Student: A phenylalanine lies among the strands of this binding site, along with two methionines. The target is a Gp49 family protein from Pseudomonadota, with this sequence: MDKQTKVTVERIDALRDQLEPHYFVLNTTTYCMLMLPNGFTVAEGMSACVDPANFNAELGEVYALQNAMTKAVNELWRMEGYRLAQELAPV

The starting design is a 65-residue minibinder: MKFQDLAGMSEDELKEAVKAKVGDNISEKLLDKFYETAQKNKGKKVDLSADPALQMLNIFFGLKQ

Structure prediction before any mutation:
Amino acid sequence: MDKQTKVTVERIDALRDQLEPHYFVLNTTTYCMLMLPNGFTVAEGMSACVDPANFNAELGEVYALQNAMTKAVNELWRMEGYRLAQELAPV
Amino acid sequence: MKFQDLAGMSEDELKEAVKAKVGDNISEKLLDKFYETAQKNKGKKVDLSADPALQMLNIFFGLKQ
């Protein structure tokens, strides 16, 4: 089998599509932890509500997910790059 | 609180401590992850910035080494 020599956008998109969001709120900050199905935690994001009177759980989840997903995509590129580098030339 | 005090908790104790911080709406899968993470680092010098689960435990509890 030919080894893949580059991490592809298709590979990253496939991993990203498998991310499972897990939400919780601490005070008025909504957090989103993104986990792969095998339990690996890829990233977390948050949305802080400055005025408690404006707290909206659904909107907080949307923003926390967006924040977490941006971080997760960056982490996936880095981790897949490292995995491939080790596969091609172990250290 | 020291990290090893948290890591010394039973599964039920740790999960209840997390729920006391964030409420009961947190998923059981994520609670399992927090417990697993604490157990993996029991008895070890821990870098609280090493992964998202450790970072969140630190945010919940203000952990010290």

How are its variants judged?

Tutor: All structures and outcomes here are computed from models of the interface, not measured. Each variant makes one edit to the incumbent, the best binder so far, and is compared with it.

Student: What does K29->E do in the binder's third helix?

Tutor: Predicted binding is weaker. The lysine forms a salt bridge with target E20, rests against H22 and M35, and hydrogen-bonds to the backbone of P37. Glutamate yields no reliable pose, plausibly because it sets one negative charge against another.

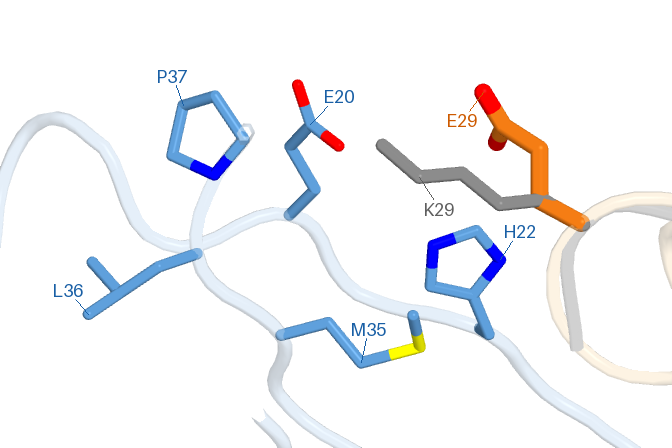
K29->E near target E20, H22, M35 and P37, with the old side chain gray, the new one orange and target residues blue. In every panel, a dashed line is a polar contact in that particular model; only those that persist from model to model count as bonds in the text.

Student: And Q55->R, in the fourth helix?

Tutor: It comes out far ahead in the prediction and becomes the incumbent. Glutamine only grazes target E44, whereas the longer, positively charged arginine forms a salt bridge with it, the likely source of the gain. Binder P52 also gains contact with target E44, and binder I59 with target Y31.

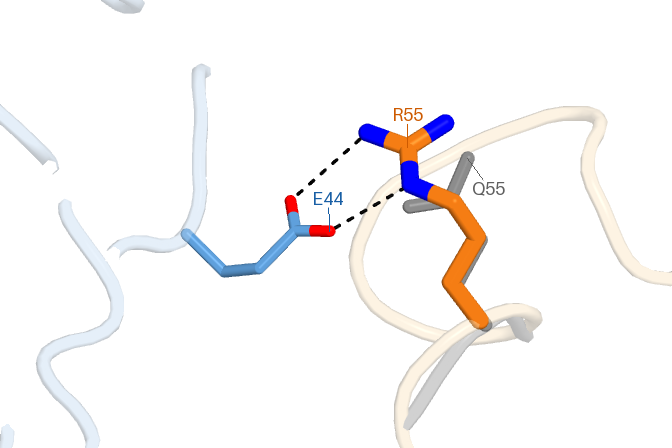
Q55->R beside target E44.

Student: What about S27->A, in the loop before the third helix?

Tutor: Computed binding goes down sharply. Serine hydrogen-bonds to target H22, and with alanine the binder cannot be placed with confidence. Alanine lacks only the hydroxyl, which suggests that this small polar group helps anchor the loop.

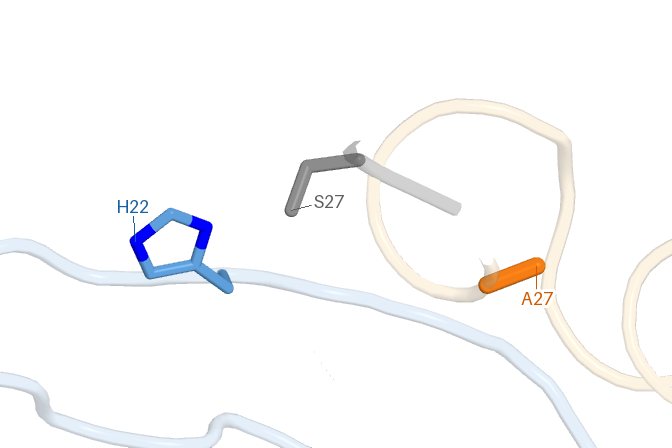
S27->A laid onto the incumbent's pose, with target H22.

Student: How does M56->L fare in the fourth helix?

Tutor: It scores about level, so methionine stays. Both side chains lie against target F24, the phenylalanine you mention, as well as Y31, M33 and E44. One hydrophobic residue seems able to stand in for another of similar size.

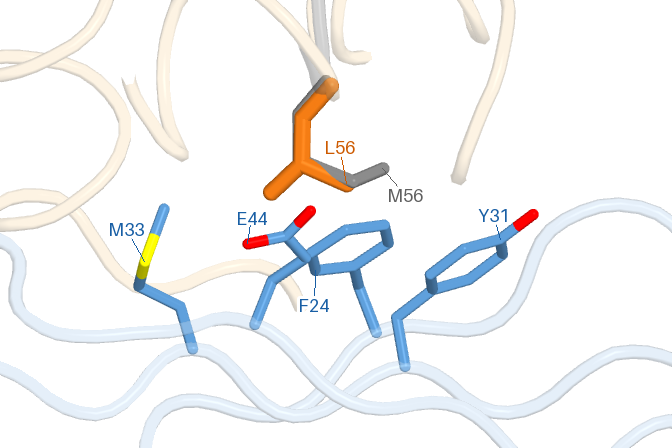
M56->L among target F24, Y31, M33 and E44.

Student: In the same helix, what happens with P52->N?

Tutor: That variant falls far behind in the prediction. Proline nestles against target M33, T41, A43 and E44, while asparagine gives no dependable arrangement. A polar amide is probably a poor substitute for a compact, nonpolar ring on this surface.

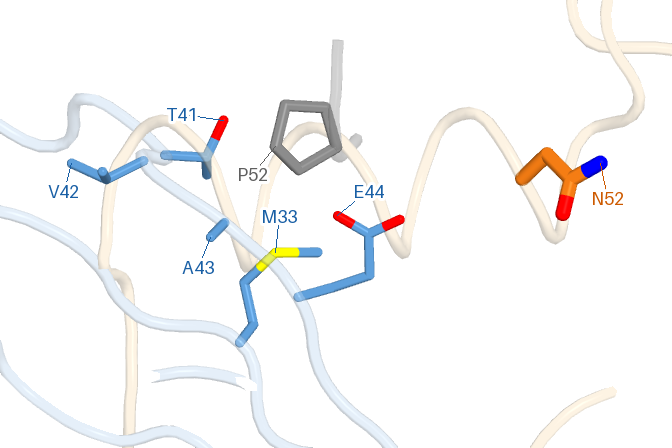
P52->N laid onto the incumbent's pose, with target M33, T41, A43 and E44.

Student: Back at binder position 56, what does M56->V do?

Tutor: Predicted binding is essentially unchanged, and the edit is not kept. The shorter valine retains target F24, M33 and E44 but no longer reaches Y31, and binder P52 loses touch with target E44. Those two contacts appear dispensable here.

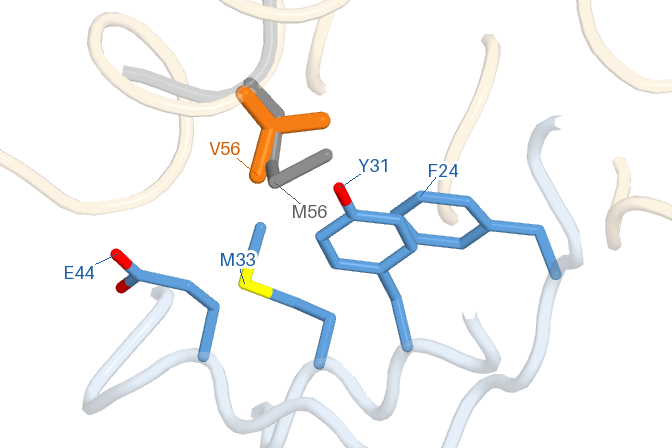
M56->V with target F24, Y31, M33 and E44.

Student: And V22->I, in the second helix?

Tutor: It scores below the incumbent. Valine touches target F24, V25 and L26, and isoleucine keeps only F24 and L26. Binder I26 also loses its contact with target F24, so the extra carbon may disturb the neighbouring packing.

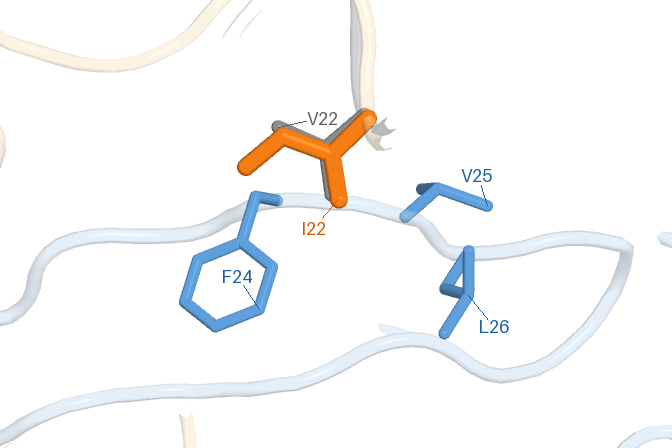
V22->I alongside target F24, V25 and L26.

Student: What about V22->A?

Tutor: Computed binding holds about steady, and valine remains. Of those three target residues, alanine reaches only F24. The contacts with target V25 and L26 therefore seem to add little.

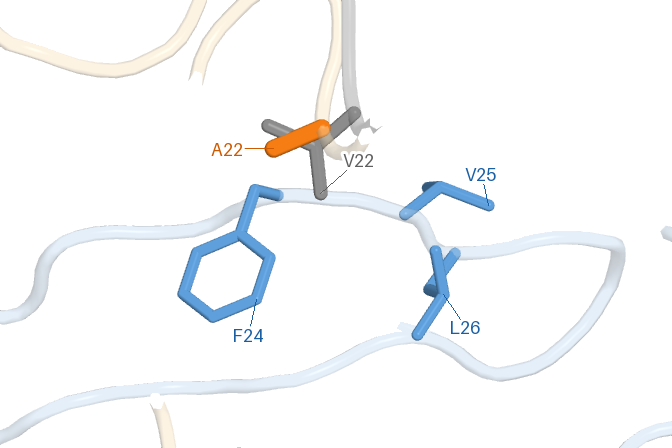
V22->A alongside target F24, V25 and L26.

Student: Next door in that helix, how does K21->F do?

Tutor: The prediction is roughly a tie, so lysine stays. It hardly reaches target L26, whereas phenylalanine settles against it. Meanwhile binder I59 loses target Y31. The gain and loss may cancel, or neither may matter much.

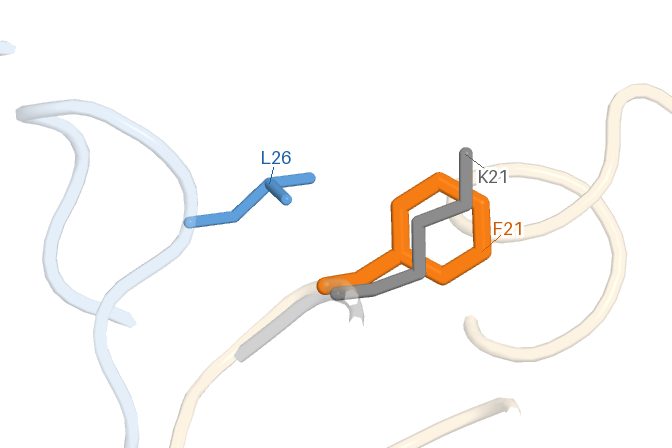
K21->F beside target L26.

Student: What comes of K33->V, in the third helix?

Tutor: It scores about the same and is not carried forward. Lysine lies along target M35 and T41 and hydrogen-bonds to the backbone of G39. Valine keeps only target M35, which binder L30 now touches too. That added nonpolar contact might offset the losses.

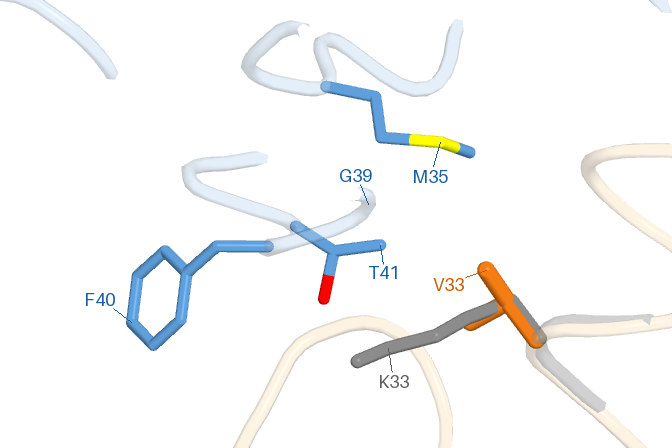
K33->V near target M35, G39 and T41.

Student: And F60->I, in the fourth helix?

Tutor: Predicted binding is stronger, so the incumbent now carries both R55 and I60. Isoleucine meets target F24, just as phenylalanine does. Elsewhere, binder K33 gains packing against target G39, while binder V22 loses target V25 and binder M56 loses target Y31. The smaller side chain may let the helices seat better, but the contacts do not clearly explain the gain.

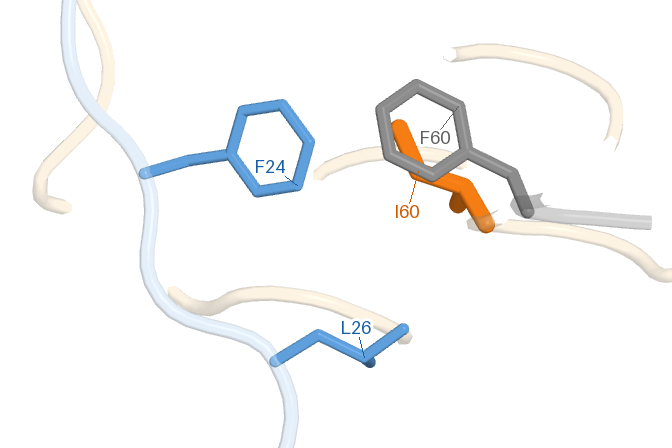
F60->I near target F24 and L26.

Student: On that incumbent, what does M56->R do?

Tutor: Computed binding drops steeply. Methionine here touches target F24, C32, M33 and E44. Arginine trades C32 for Y31 and adds a hydrogen bond to the backbone of target G45. However, binder V22, L30 and K33 lose their packing against target L26, F24 and G39, respectively. A long, charged group in this largely hydrophobic patch probably costs more than the hydrogen bond repays.

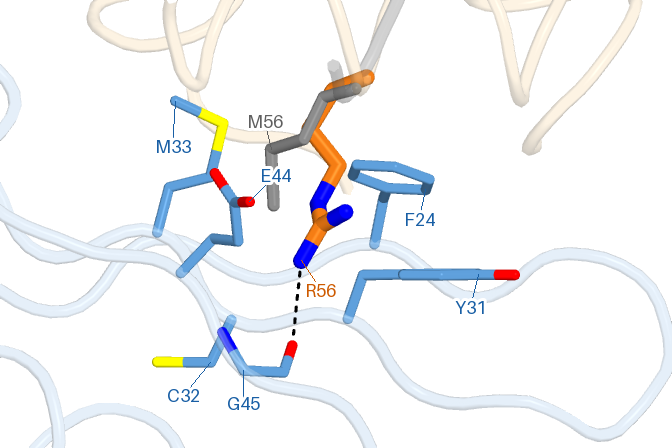
M56->R among target F24, Y31, C32, M33, E44 and G45.

Student: How about K33->H?

Tutor: It comes out behind in the prediction. Histidine keeps target M35, T41 and the hydrogen bond to the G39 backbone, and adds a hydrogen bond to T41. It loses the packing against G39, though, and binder P52 loses target M33 while binder M56 regains target Y31. Since valine is tolerated on the earlier incumbent, the ring's shape is a likelier cause than the missing charge.

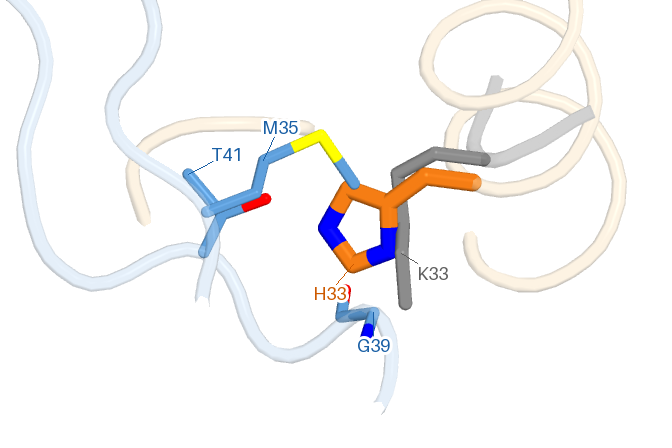
K33->H with target M35, G39 and T41.

Student: What happens with V22->P?

Tutor: Predicted binding weakens. Proline keeps target F24 and gives up L26, while binder M56 picks up target Y31. Alanine gives up that same contact without penalty, so I suspect the backbone: proline lacks the amide hydrogen that a helix normally uses for hydrogen bonding.

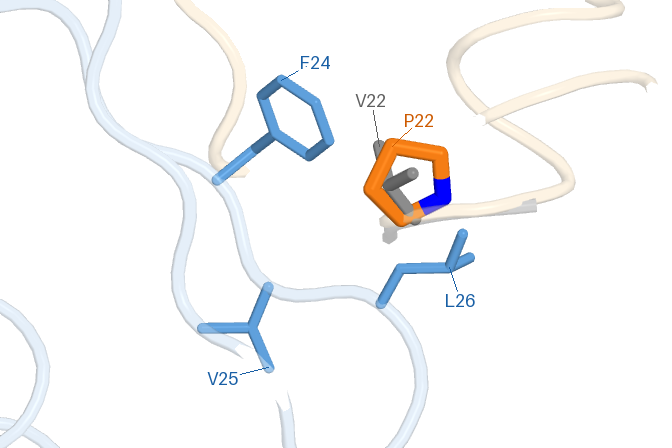
V22->P near target F24, V25 and L26.

Student: And P52->N, now with I60 in the binder?

Tutor: Again it scores far below the incumbent. Proline's fit against target M33, T41, A43 and E44 gives way to an uncertain pose, so the penalty holds with either residue at binder position 60.

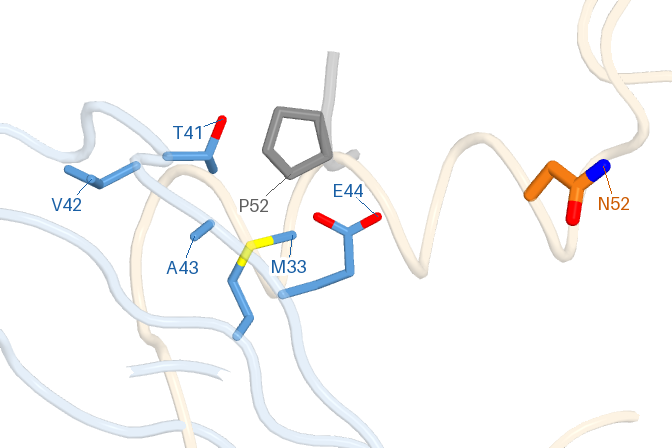
P52->N overlaid on the incumbent's pose, near target M33, T41, A43 and E44.

Student: What does P52->I do?

Tutor: Predicted binding is much weaker, and no trustworthy pose shows what becomes of proline's contacts. Isoleucine is nonpolar, so polarity alone cannot account for the results at this position. Proline's compact shape, or its restraint on the backbone, probably matters.

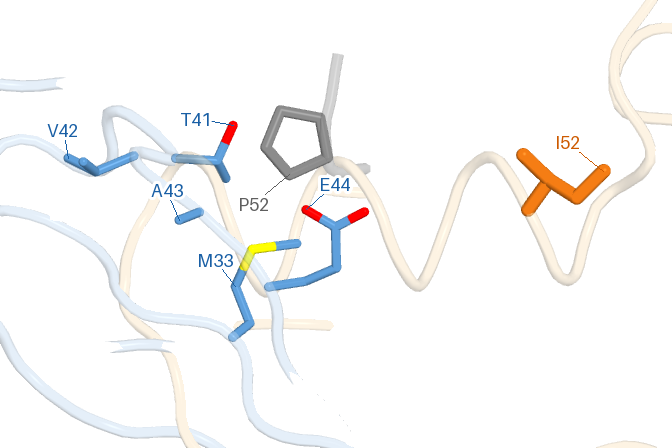
P52->I overlaid on the incumbent's pose, near target M33, T41, A43 and E44.

Student: How does L30->S fare in the third helix?

Tutor: It lands far behind in the prediction. Leucine spans target H22, F24 and M33, and with serine the binder's placement is unresolved. A small polar side chain presumably cannot fill that space between two rings and a methionine.

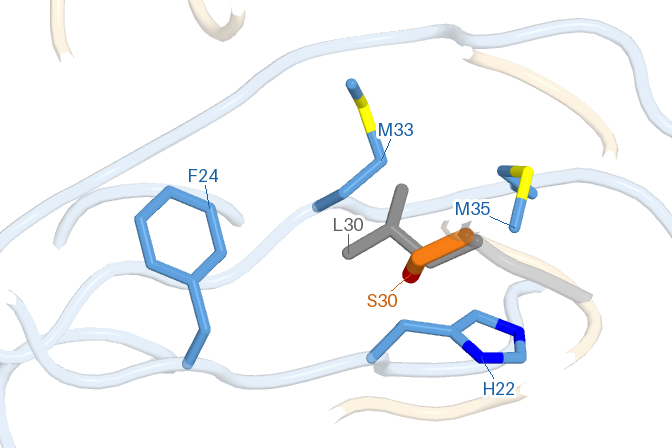
L30->S laid onto the incumbent's pose, with target H22, F24, M33 and M35.

Student: What about V22->A on this incumbent?

Tutor: Once more the two score about level, and valine stays. Valine touches target F24 and L26, and alanine only F24, which supports the idea that reaching L26 is optional.

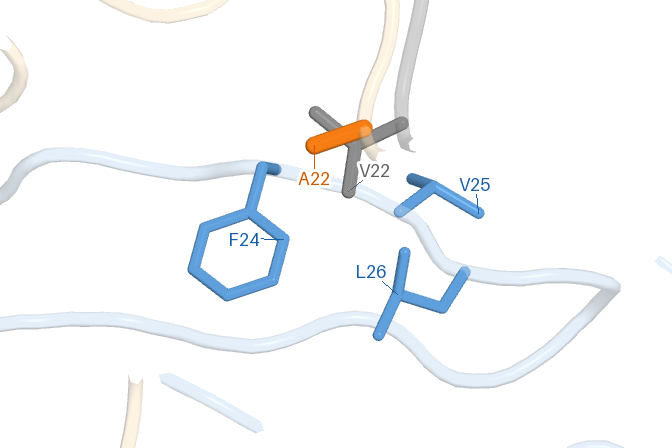
V22->A with target F24, V25 and L26.

Student: And N25->E, in the loop after the second helix?

Tutor: Computed binding hardly moves, so asparagine is retained. It only brushes target Y23 and F24, and glutamate makes no consistent contact. This position seems too peripheral for the new charge to matter.

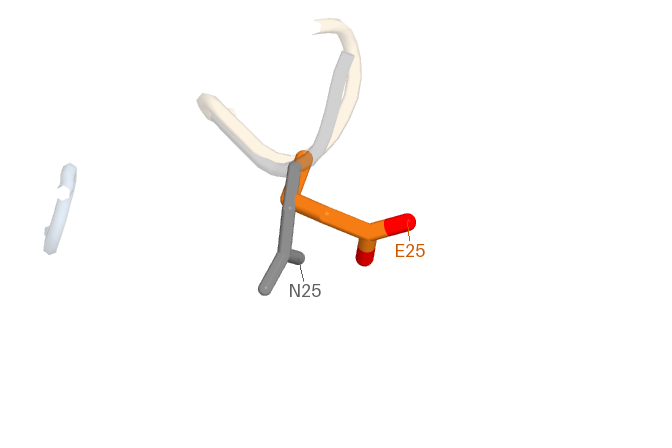
N25->E in the binder, with no target residue near enough to be drawn.

Student: Which design stands best overall?

Tutor: The one carrying Q55->R/F60->I, which scores far above the start and has a confidently predicted interface: MKFQDLAGMSEDELKEAVKAKVGDNISEKLLDKFYETAQKNKGKKVDLSADPALRMLNIIFGLKQ

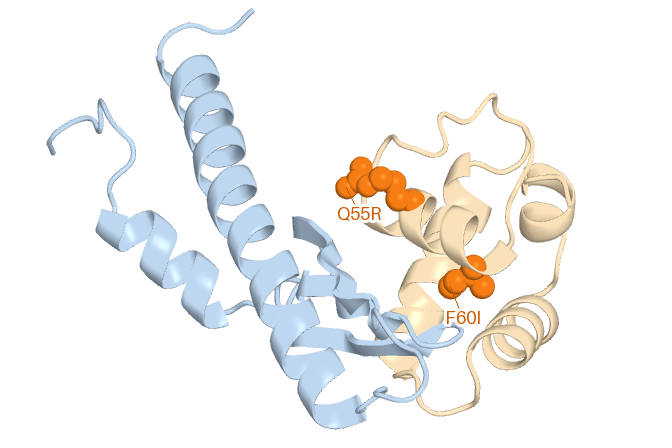
The whole final complex, with the target pale blue, the binder pale orange and the Q55->R/F60->I side chains as orange spheres.

Student: So what does this target want from a binder?

Tutor: The predictions favor nonpolar cover over target F24 and M33, supplied by binder V22, I26, L30, P52, M56 and I60. On the binder, they prefer leucine to serine at 30, proline to asparagine or isoleucine at 52, and isoleucine to phenylalanine at 60. Around that patch they favor matched polar partners: binder R55 for target E44, binder K29 for target E20, and binder S27 for target H22.

Other binder positions have more latitude in the models. Position 56 accepts methionine, leucine or valine, 22 accepts valine or alanine, and 33 accepts lysine or valine, while 21 and 25 each tolerate the one alternative tried. The predictions argue against arginine at 56, glutamate at 29, alanine at 27, histidine at 33, and isoleucine or proline at 22. They favor preserving the surrounding packing over gaining a hydrogen bond at its expense.